A Minibinder at the Helical Surface of Syntaxin 17

The starting design was a 90-residue minibinder that lay with its first helix against the helices of its target, Syntaxin 17. All structures and binding effects described here were predicted; none was measured.

Target sequence: MSEDEEKVKLRRLEPAIQKFIKIVIPTDLERLRKHQINIEKYQRCRIWDKLHEEHINAGRTVQQLRSNIREIEKLCLKVRKDDLVLLKRMIDPVKEEASAATAEFLQLHLESVEELKKQFNDEETLLQPPLTRSMTVGGLN

Starting design: MSEEEMTEEERREDYKLAVANIIQGLLLAKHKLIEAILELKRAKDAVENGDEDFVEGLEKVIEILEEIEKILKDVKEDVKKVIESYKESQ

Backbone model:
């Protein structure tokens, strides 16, 4: 009863919601798209320092994107029930795009980590001295 | 809007992303440690050949070690943020 009396009409929150839908979230998605392009480039060119920095920055962009989605959802909680159907229609497209972009990035990052594991495991063999390896195999029957 | 806060699936995805970044940072530090060891092997060869360039090689090792320190500091901060985020969600 008293909680519903604290709610407002959609019209009062619409400017804030539209800012998220039209500016804030599309900006985050564009940044993420640029990060993904750079990740593919740095992985192909084996520029591991820049690859790592780009993944960190992309991860922060995903966190920002999710935080902005949570802010929209907090605004939804303040909207009167009569307006919720219209509100959901306004925000669902951007929520679904953000969710898809996040899932795609997570998959890309997990694949990148697995590739790095393979690359750097092969690299460890460079530390093994040939003489020590020969003595181990041939000398201790 | 039944999901007013972060969904359990979204929270799980955030943890996976953060852990993946931490793992990648540790893999990069491992790669740079191997580079430092190889650079030390080159410096050892330079000393054996009487080549005064070994000091330049040791200076490069210091640069690599400084890069590793920065990576590990950032990884530690990222681990702390994951722990803090988990505690706040309880």
């Amino acid at each position: 009863m008293s909680e519903d009396e604290e709610k407002v009409k959609l019209r009062r929150l619409e400017p804030a919601i539209q800012k998220f839908i039209k500016i804030v979230i599309p900006t985050d998605l564009e940044r993420l798209r640029k990060h993904q392009i750079n990740i593919e480039k740095y992985q192909r060119c084996r520029i591991w320092d820049k690859l790592h920095e780009e993944h960190i920055n992309a991860g922060r962009t995903v966190q920002q994107l999710r935080s902005n989605i949570r802010e929209i959802e907090k605004l939804c909680l303040k909207v009167r029930k009569d307006d919720l159907v219209l509100l959901k229609r306004m925000i669902d497209p951007v929520k679904e795009e953000a969710s898809a972009a996040t899932a795609e990035f997570l998959q890309l990052h997990l694949e990148s980590v697995e590739e790095l594991k393979k690359q750097f495991n092969d690299e460890e063999t460079l530390l093994q001295p040939p003489l020590t390896r020969s003595m181990t195999v041939g000398g201790l029957n | 809007m039944s999901e007013e806060e972060m969904t359990e699936e979204e929270r799980r995805e955030d943890y996976k992303l953060a852990v993946a970044n931490i793992i990648q940072g540790l893999l990069l530090a491992k790669h740079k440690l191997i580079e430092a060891i190889l650079e030390l092997k080159r410096a050892k060869d330079a000393v054996e050949n009487g080549d005064e360039d070994f000091v330049e090689g040791l200076e490069k090792v210091i640069e690599i070690l400084e890069e590793i320190e920065k990576i590990l500091k950032d990884v530690k901060e990222d681990v702390k943020k994951v722990i803090e985020s988990y505690k706040e969600s309880q």

At one end of that helix, the binder's Glu10, Glu13 and Asp14 gathered around target Arg66. In the middle, binder Leu17, Ile23 and Leu27 met a largely nonpolar strip running from target Phe105 to Phe120, while binder Asn21 and Gln24 hydrogen-bonded to histidines. Farther along, binder Lys30, His31 and Ile34 faced the target stretch from Phe120 to Leu127. Each new design was made from the best so far, the incumbent, and compared with it.

With aspartate in place of Glu3, the first design was predicted to perform on par with the incumbent. This binder loop residue had no stable contact as glutamate and only grazed target Lys74 as aspartate. The change was not kept.

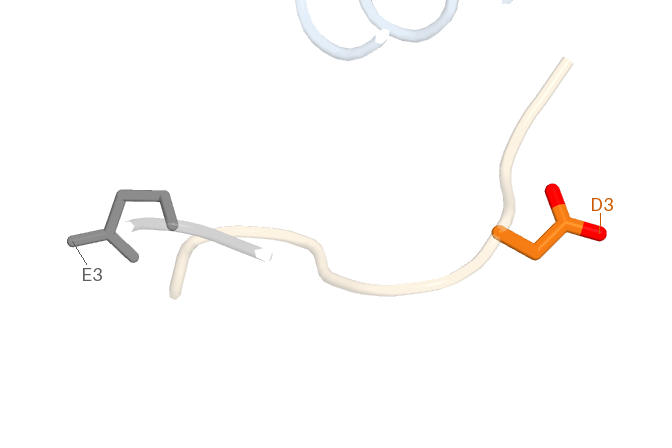
Aspartate (orange) in place of Glu3 (gray), with the old binder laid onto the new pose; target residues, blue in other close-ups, are too distant to be drawn. Each close-up shows one of several predicted models, with close polar atoms joined by dashes; only those that persist from model to model count as bonds in the text.

A design with aspartate in place of Glu10 and glutamine in place of Asn21 was expected to grip the target just as tightly. Asp10 formed a salt bridge with target Arg66. The longer Gln21 reached target Ile56 and exchanged asparagine's contacts with target His109 for a hydrogen bond involving the backbone. These rearrangements brought no net gain, and the incumbent stayed.

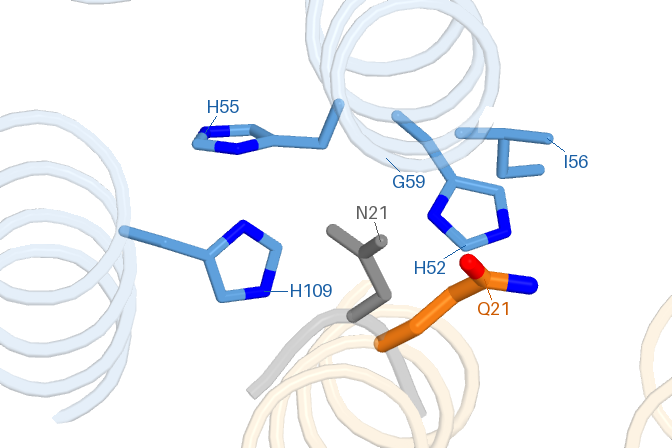
Glutamine in place of Asn21, with target His52, His55, Ile56 and His109.

Tyrosine in place of Glu4 gave similar predicted affinity. The glutamate, in the binder's opening loop, had no lasting partner, whereas the aromatic ring lay against target Glu73, Cys76 and Leu77. Holding a loose loop still may have cost as much as the new contacts supplied. The change was set aside.

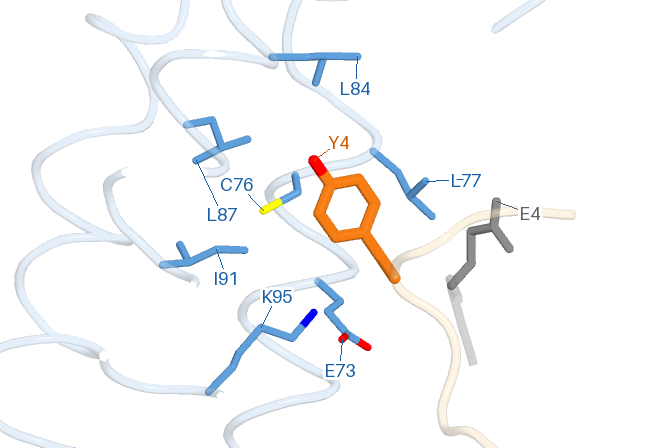
Tyrosine in place of Glu4, with target residues including Glu73, Cys76 and Leu77.

With phenylalanine in place of Ile34, predicted binding improved. Isoleucine had rested against target Glu123, Glu124 and Leu127; the ring kept the latter two and reached target Gln128. Nearby, binder His31 gained a hydrogen bond to target Glu124 and left target Trp48, while binder Ile37 lost touch with target Leu127. At the other end, binder Glu10 gained a salt bridge to target Arg66. The broad, flat ring probably covered the end of the target helix better than a branched side chain did. This design became the incumbent.

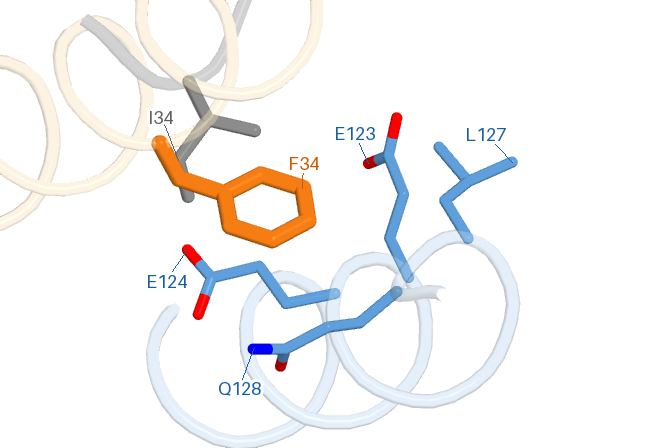
Phenylalanine in place of Ile34, with target Glu123, Glu124, Leu127 and Gln128.

Aspartate in place of Glu10, now tried alone, left computed binding unaffected. Both acids lay against target Arg66 and formed a salt bridge with it, suggesting that the flexible arginine could accommodate either length. Glutamate remained.

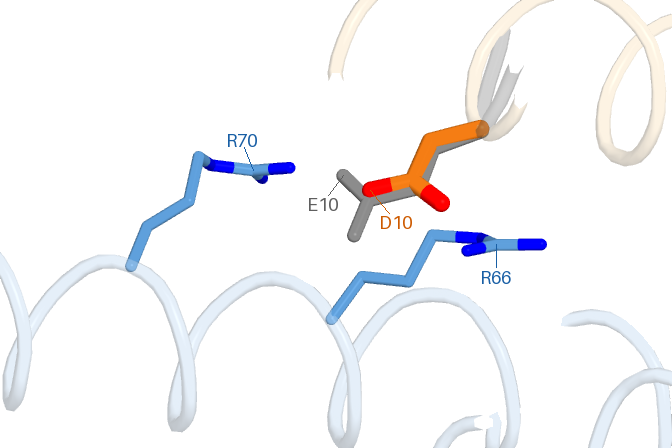
Aspartate in place of Glu10, with target Arg66 and Arg70.

For histidine in place of Leu27 together with asparagine in place of Phe34, the prediction was greatly weakened binding. Leu27 had lain against target Lys117 and Phe120, and Phe34 against target Glu124, Leu127 and Gln128. The altered binder could not be placed reliably, so its contacts were unknown. Making both nonpolar side chains polar was a plausible cause, though their effects could not be separated. Neither change was kept.

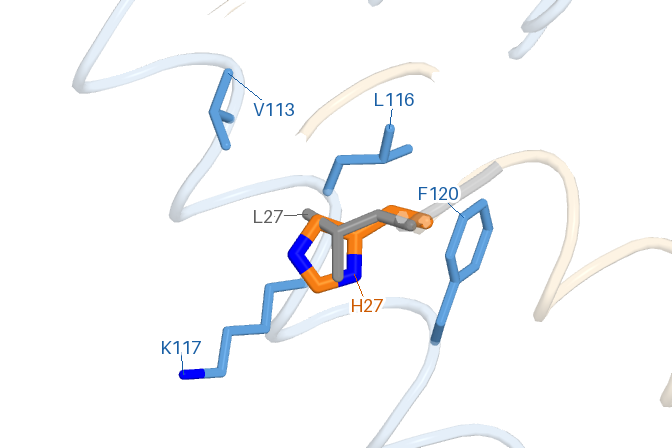
Histidine in place of Leu27, with target Val113, Leu116, Lys117 and Phe120.

The design with glycine in place of Leu27 and aspartate in place of Lys44 was predicted to perform far worse than the incumbent. Lacking a side chain, Gly27 only skimmed target Leu116 and Phe120. Lys44 had brushed target Asn141, and Asp44 found no stable partner. The binder shifted, losing the salt bridge from its Glu10 to target Arg66. Removal of the leucine seemed the likelier cause, given how little the lysine had touched, and the design was dropped.

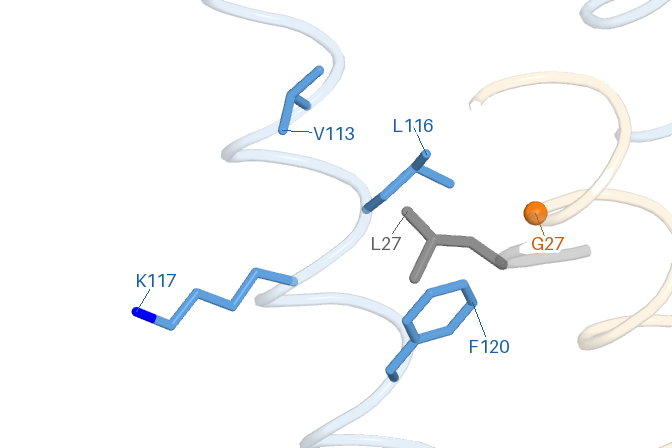
Glycine in place of Leu27, with target Val113, Leu116, Lys117 and Phe120.

Arginine in place of Leu27, combined with isoleucine in place of Leu38, gave much lower predicted affinity. Arg27 still met target Phe120 but lay against target Leu116 instead of Lys117, and the binder moved. Ile38 lost leucine's faint contact with target Leu127. A positive charge probably suited this nonpolar patch beside a lysine poorly, although the second change may have contributed. The incumbent stood.

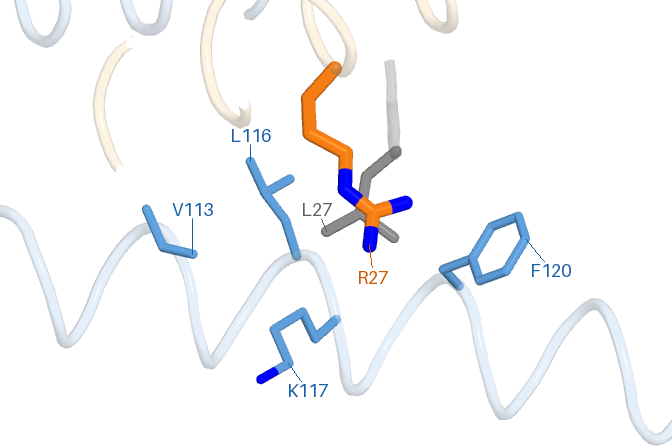
Arginine in place of Leu27, with target Val113, Leu116, Lys117 and Phe120.

With methionine in place of Glu3, modelled binding held. In the incumbent, this loop glutamate sat near the like charge of target Glu73, and methionine replaced that pairing with a neutral contact. Any repulsion at this edge of the interface was apparently minor, and the change was not adopted.

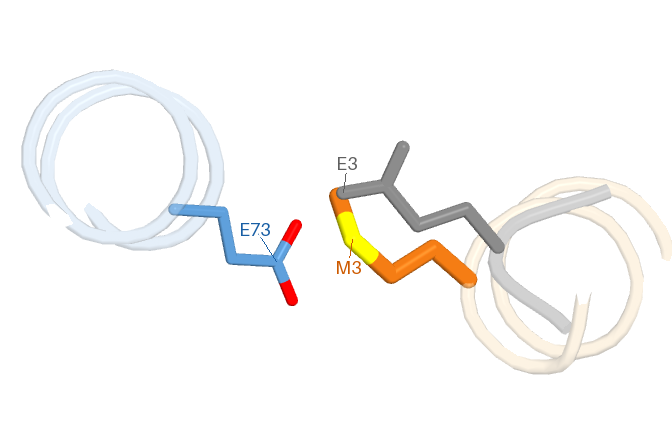
Methionine in place of Glu3, with target Glu73.

Methionine in place of Leu27 had no net effect on predicted binding. It preserved leucine's contacts with target Lys117 and Phe120 and extended to target Val113 and Leu116. Set beside the designs carrying histidine, glycine and arginine, this suggested that the site needed nonpolar bulk more than leucine's exact shape. Leucine stayed.

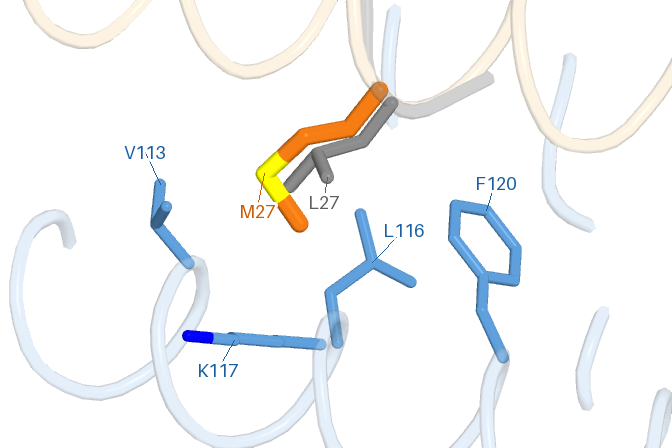
Methionine in place of Leu27, with target Val113, Leu116, Lys117 and Phe120.

A binder with tryptophan in place of Glu13 and serine in place of Gln24 was expected to grip as tightly as the incumbent. Trp13 gave up a salt bridge to target Arg66 but lay against that arginine and target Leu106. The short Ser24 lost glutamine's hydrogen bonds to target His52 and His55 and scarcely reached them. Binder Asp14 meanwhile gained a hydrogen bond to target Gln63. Gains and losses may have cancelled, and neither change went forward.

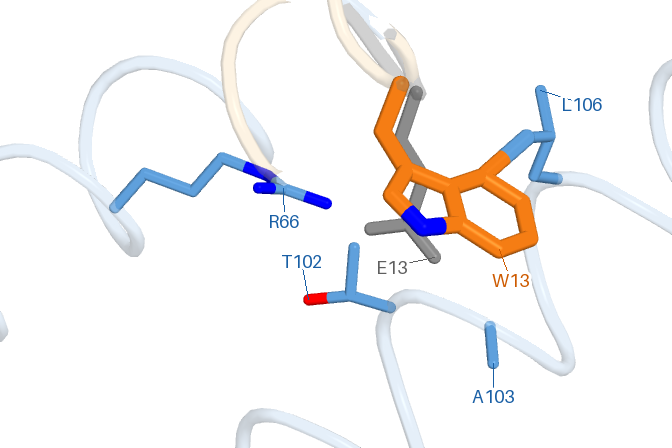
Tryptophan in place of Glu13, with target Arg66, Thr102, Ala103 and Leu106.

Tryptophan in place of His31 with tyrosine in place of Phe34 was predicted to weaken binding greatly. Trp31 met target Trp48, Phe120 and Glu123 but lost histidine's hydrogen bond to target Glu124. Tyr34 made only glancing contacts where phenylalanine had fitted closely. The binder shifted, and its distant Glu10 parted from target Arg66. The enlarged side chains, about a helical turn apart, may have crowded this end of the interface. The design was discarded.

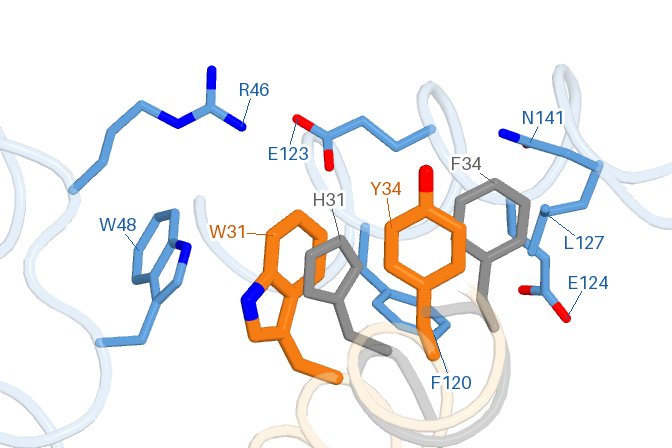
Tryptophan in place of His31 and tyrosine in place of Phe34, with target Trp48, Phe120, Glu123, Glu124 and Leu127.

With lysine in place of His31 as its only change, the next design performed far worse in the prediction. Lys31 formed a salt bridge with target Glu123 and touched target Trp48 and Phe120, but no longer engaged target Glu124. The salt bridge from binder Glu10 to target Arg66 also disappeared. A complementary charge apparently could not replace a compact ring that both packed and hydrogen-bonded, and histidine was retained.

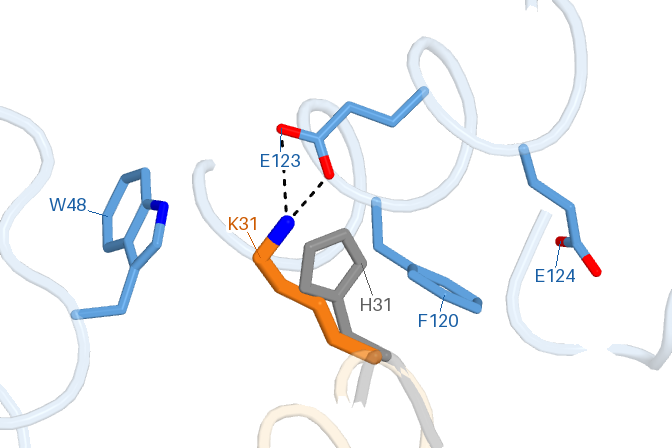
Lysine in place of His31, with target Trp48, Phe120, Glu123 and Glu124.

Glycine in place of Ala20, together with glutamine in place of Glu67, gave much higher predicted affinity. Ala20 had pressed against target His109, whereas Gly20 only brushed it and target Val113. Binder Asn21 lost its hydrogen bond to that histidine and settled against target His55, and binder Gln24 gained contact with target Val113. On the binder's second helix, Glu67 had sat near the negative charge of target Asp49; neutral Gln67 had no persistent contact. Removing a methyl group may have let the first helix seat better, and removing the charge may have relieved repulsion, but neither change was tested alone. Both were carried forward in the new incumbent.

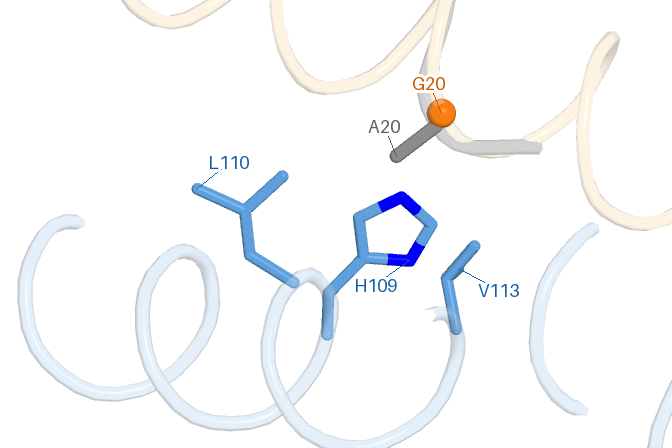
Glycine in place of Ala20, with target His109, Leu110 and Val113.

With glutamine in place of His31, predicted binding worsened sharply. Gln31 kept contact with target Phe120 but lost the packing against target Glu123 and Glu124 and the hydrogen bond to the latter. Glutamine can donate hydrogen bonds, yet like tryptophan and lysine it failed to engage that glutamate, suggesting that histidine's particular geometry mattered. The change was rejected.

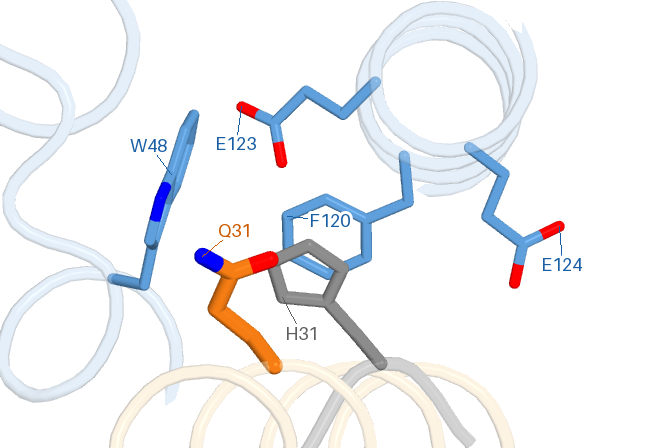
Glutamine in place of His31, with target Trp48, Phe120, Glu123 and Glu124.

Glutamate in place of Gln24 left computed binding about the same. Gln24 had hydrogen-bonded to target His52 and nestled among target His55, Val113 and Leu116. Glu24 instead formed a salt bridge with target Arg66 and touched target Thr102, with the binder in a different pose. The result therefore did not show that the original site tolerated an acid, and the incumbent remained.

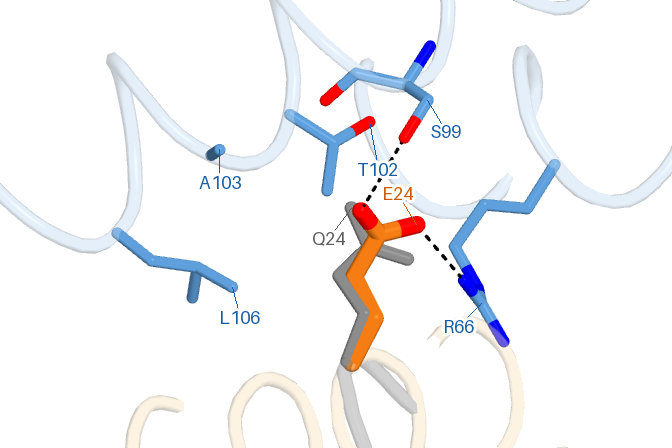
Glutamate in place of Gln24, with the old binder laid onto the new pose beside target Arg66, Ser99, Thr102 and Leu106.

The best design overall carried glycine in place of Ala20, phenylalanine in place of Ile34 and glutamine in place of Glu67. It was predicted to bind far better than the starting design, and its interface was modelled with confidence.

Final design: MSEEEMTEEERREDYKLAVGNIIQGLLLAKHKLFEAILELKRAKDAVENGDEDFVEGLEKVIEILEQIEKILKDVKEDVKKVIESYKESQ

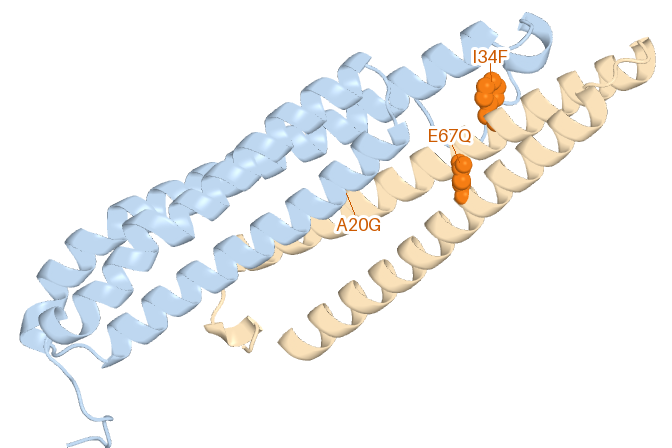
The whole final complex, with the target pale blue, the binder pale orange and the side chains that differ from the start as orange spheres.

The predictions favored a binder helix with nonpolar bulk at position 27, either leucine or methionine, against target Lys117 and Phe120. They favored histidine at 31, hydrogen-bonded to target Glu124, and phenylalanine at 34, beside target Leu127 and Gln128. Glycine at 20 and a neutral residue at 67 were favored as a pair. The preferred pose also kept binder Leu17 on the nonpolar strip, binder Gln24 at target His52, and acids around target Arg66, with either aspartate or glutamate serving at binder position 10.

The predictions disfavored replacing binder His31, even with a side chain that formed a salt bridge. They also disfavored designs with glycine, histidine or arginine at 27 and with asparagine or tyrosine at 34, although each of these came with a second change. Extra contacts from the binder's opening loop brought no predicted benefit; what seemed to count most was the size and chemistry of the side chains along the main helix.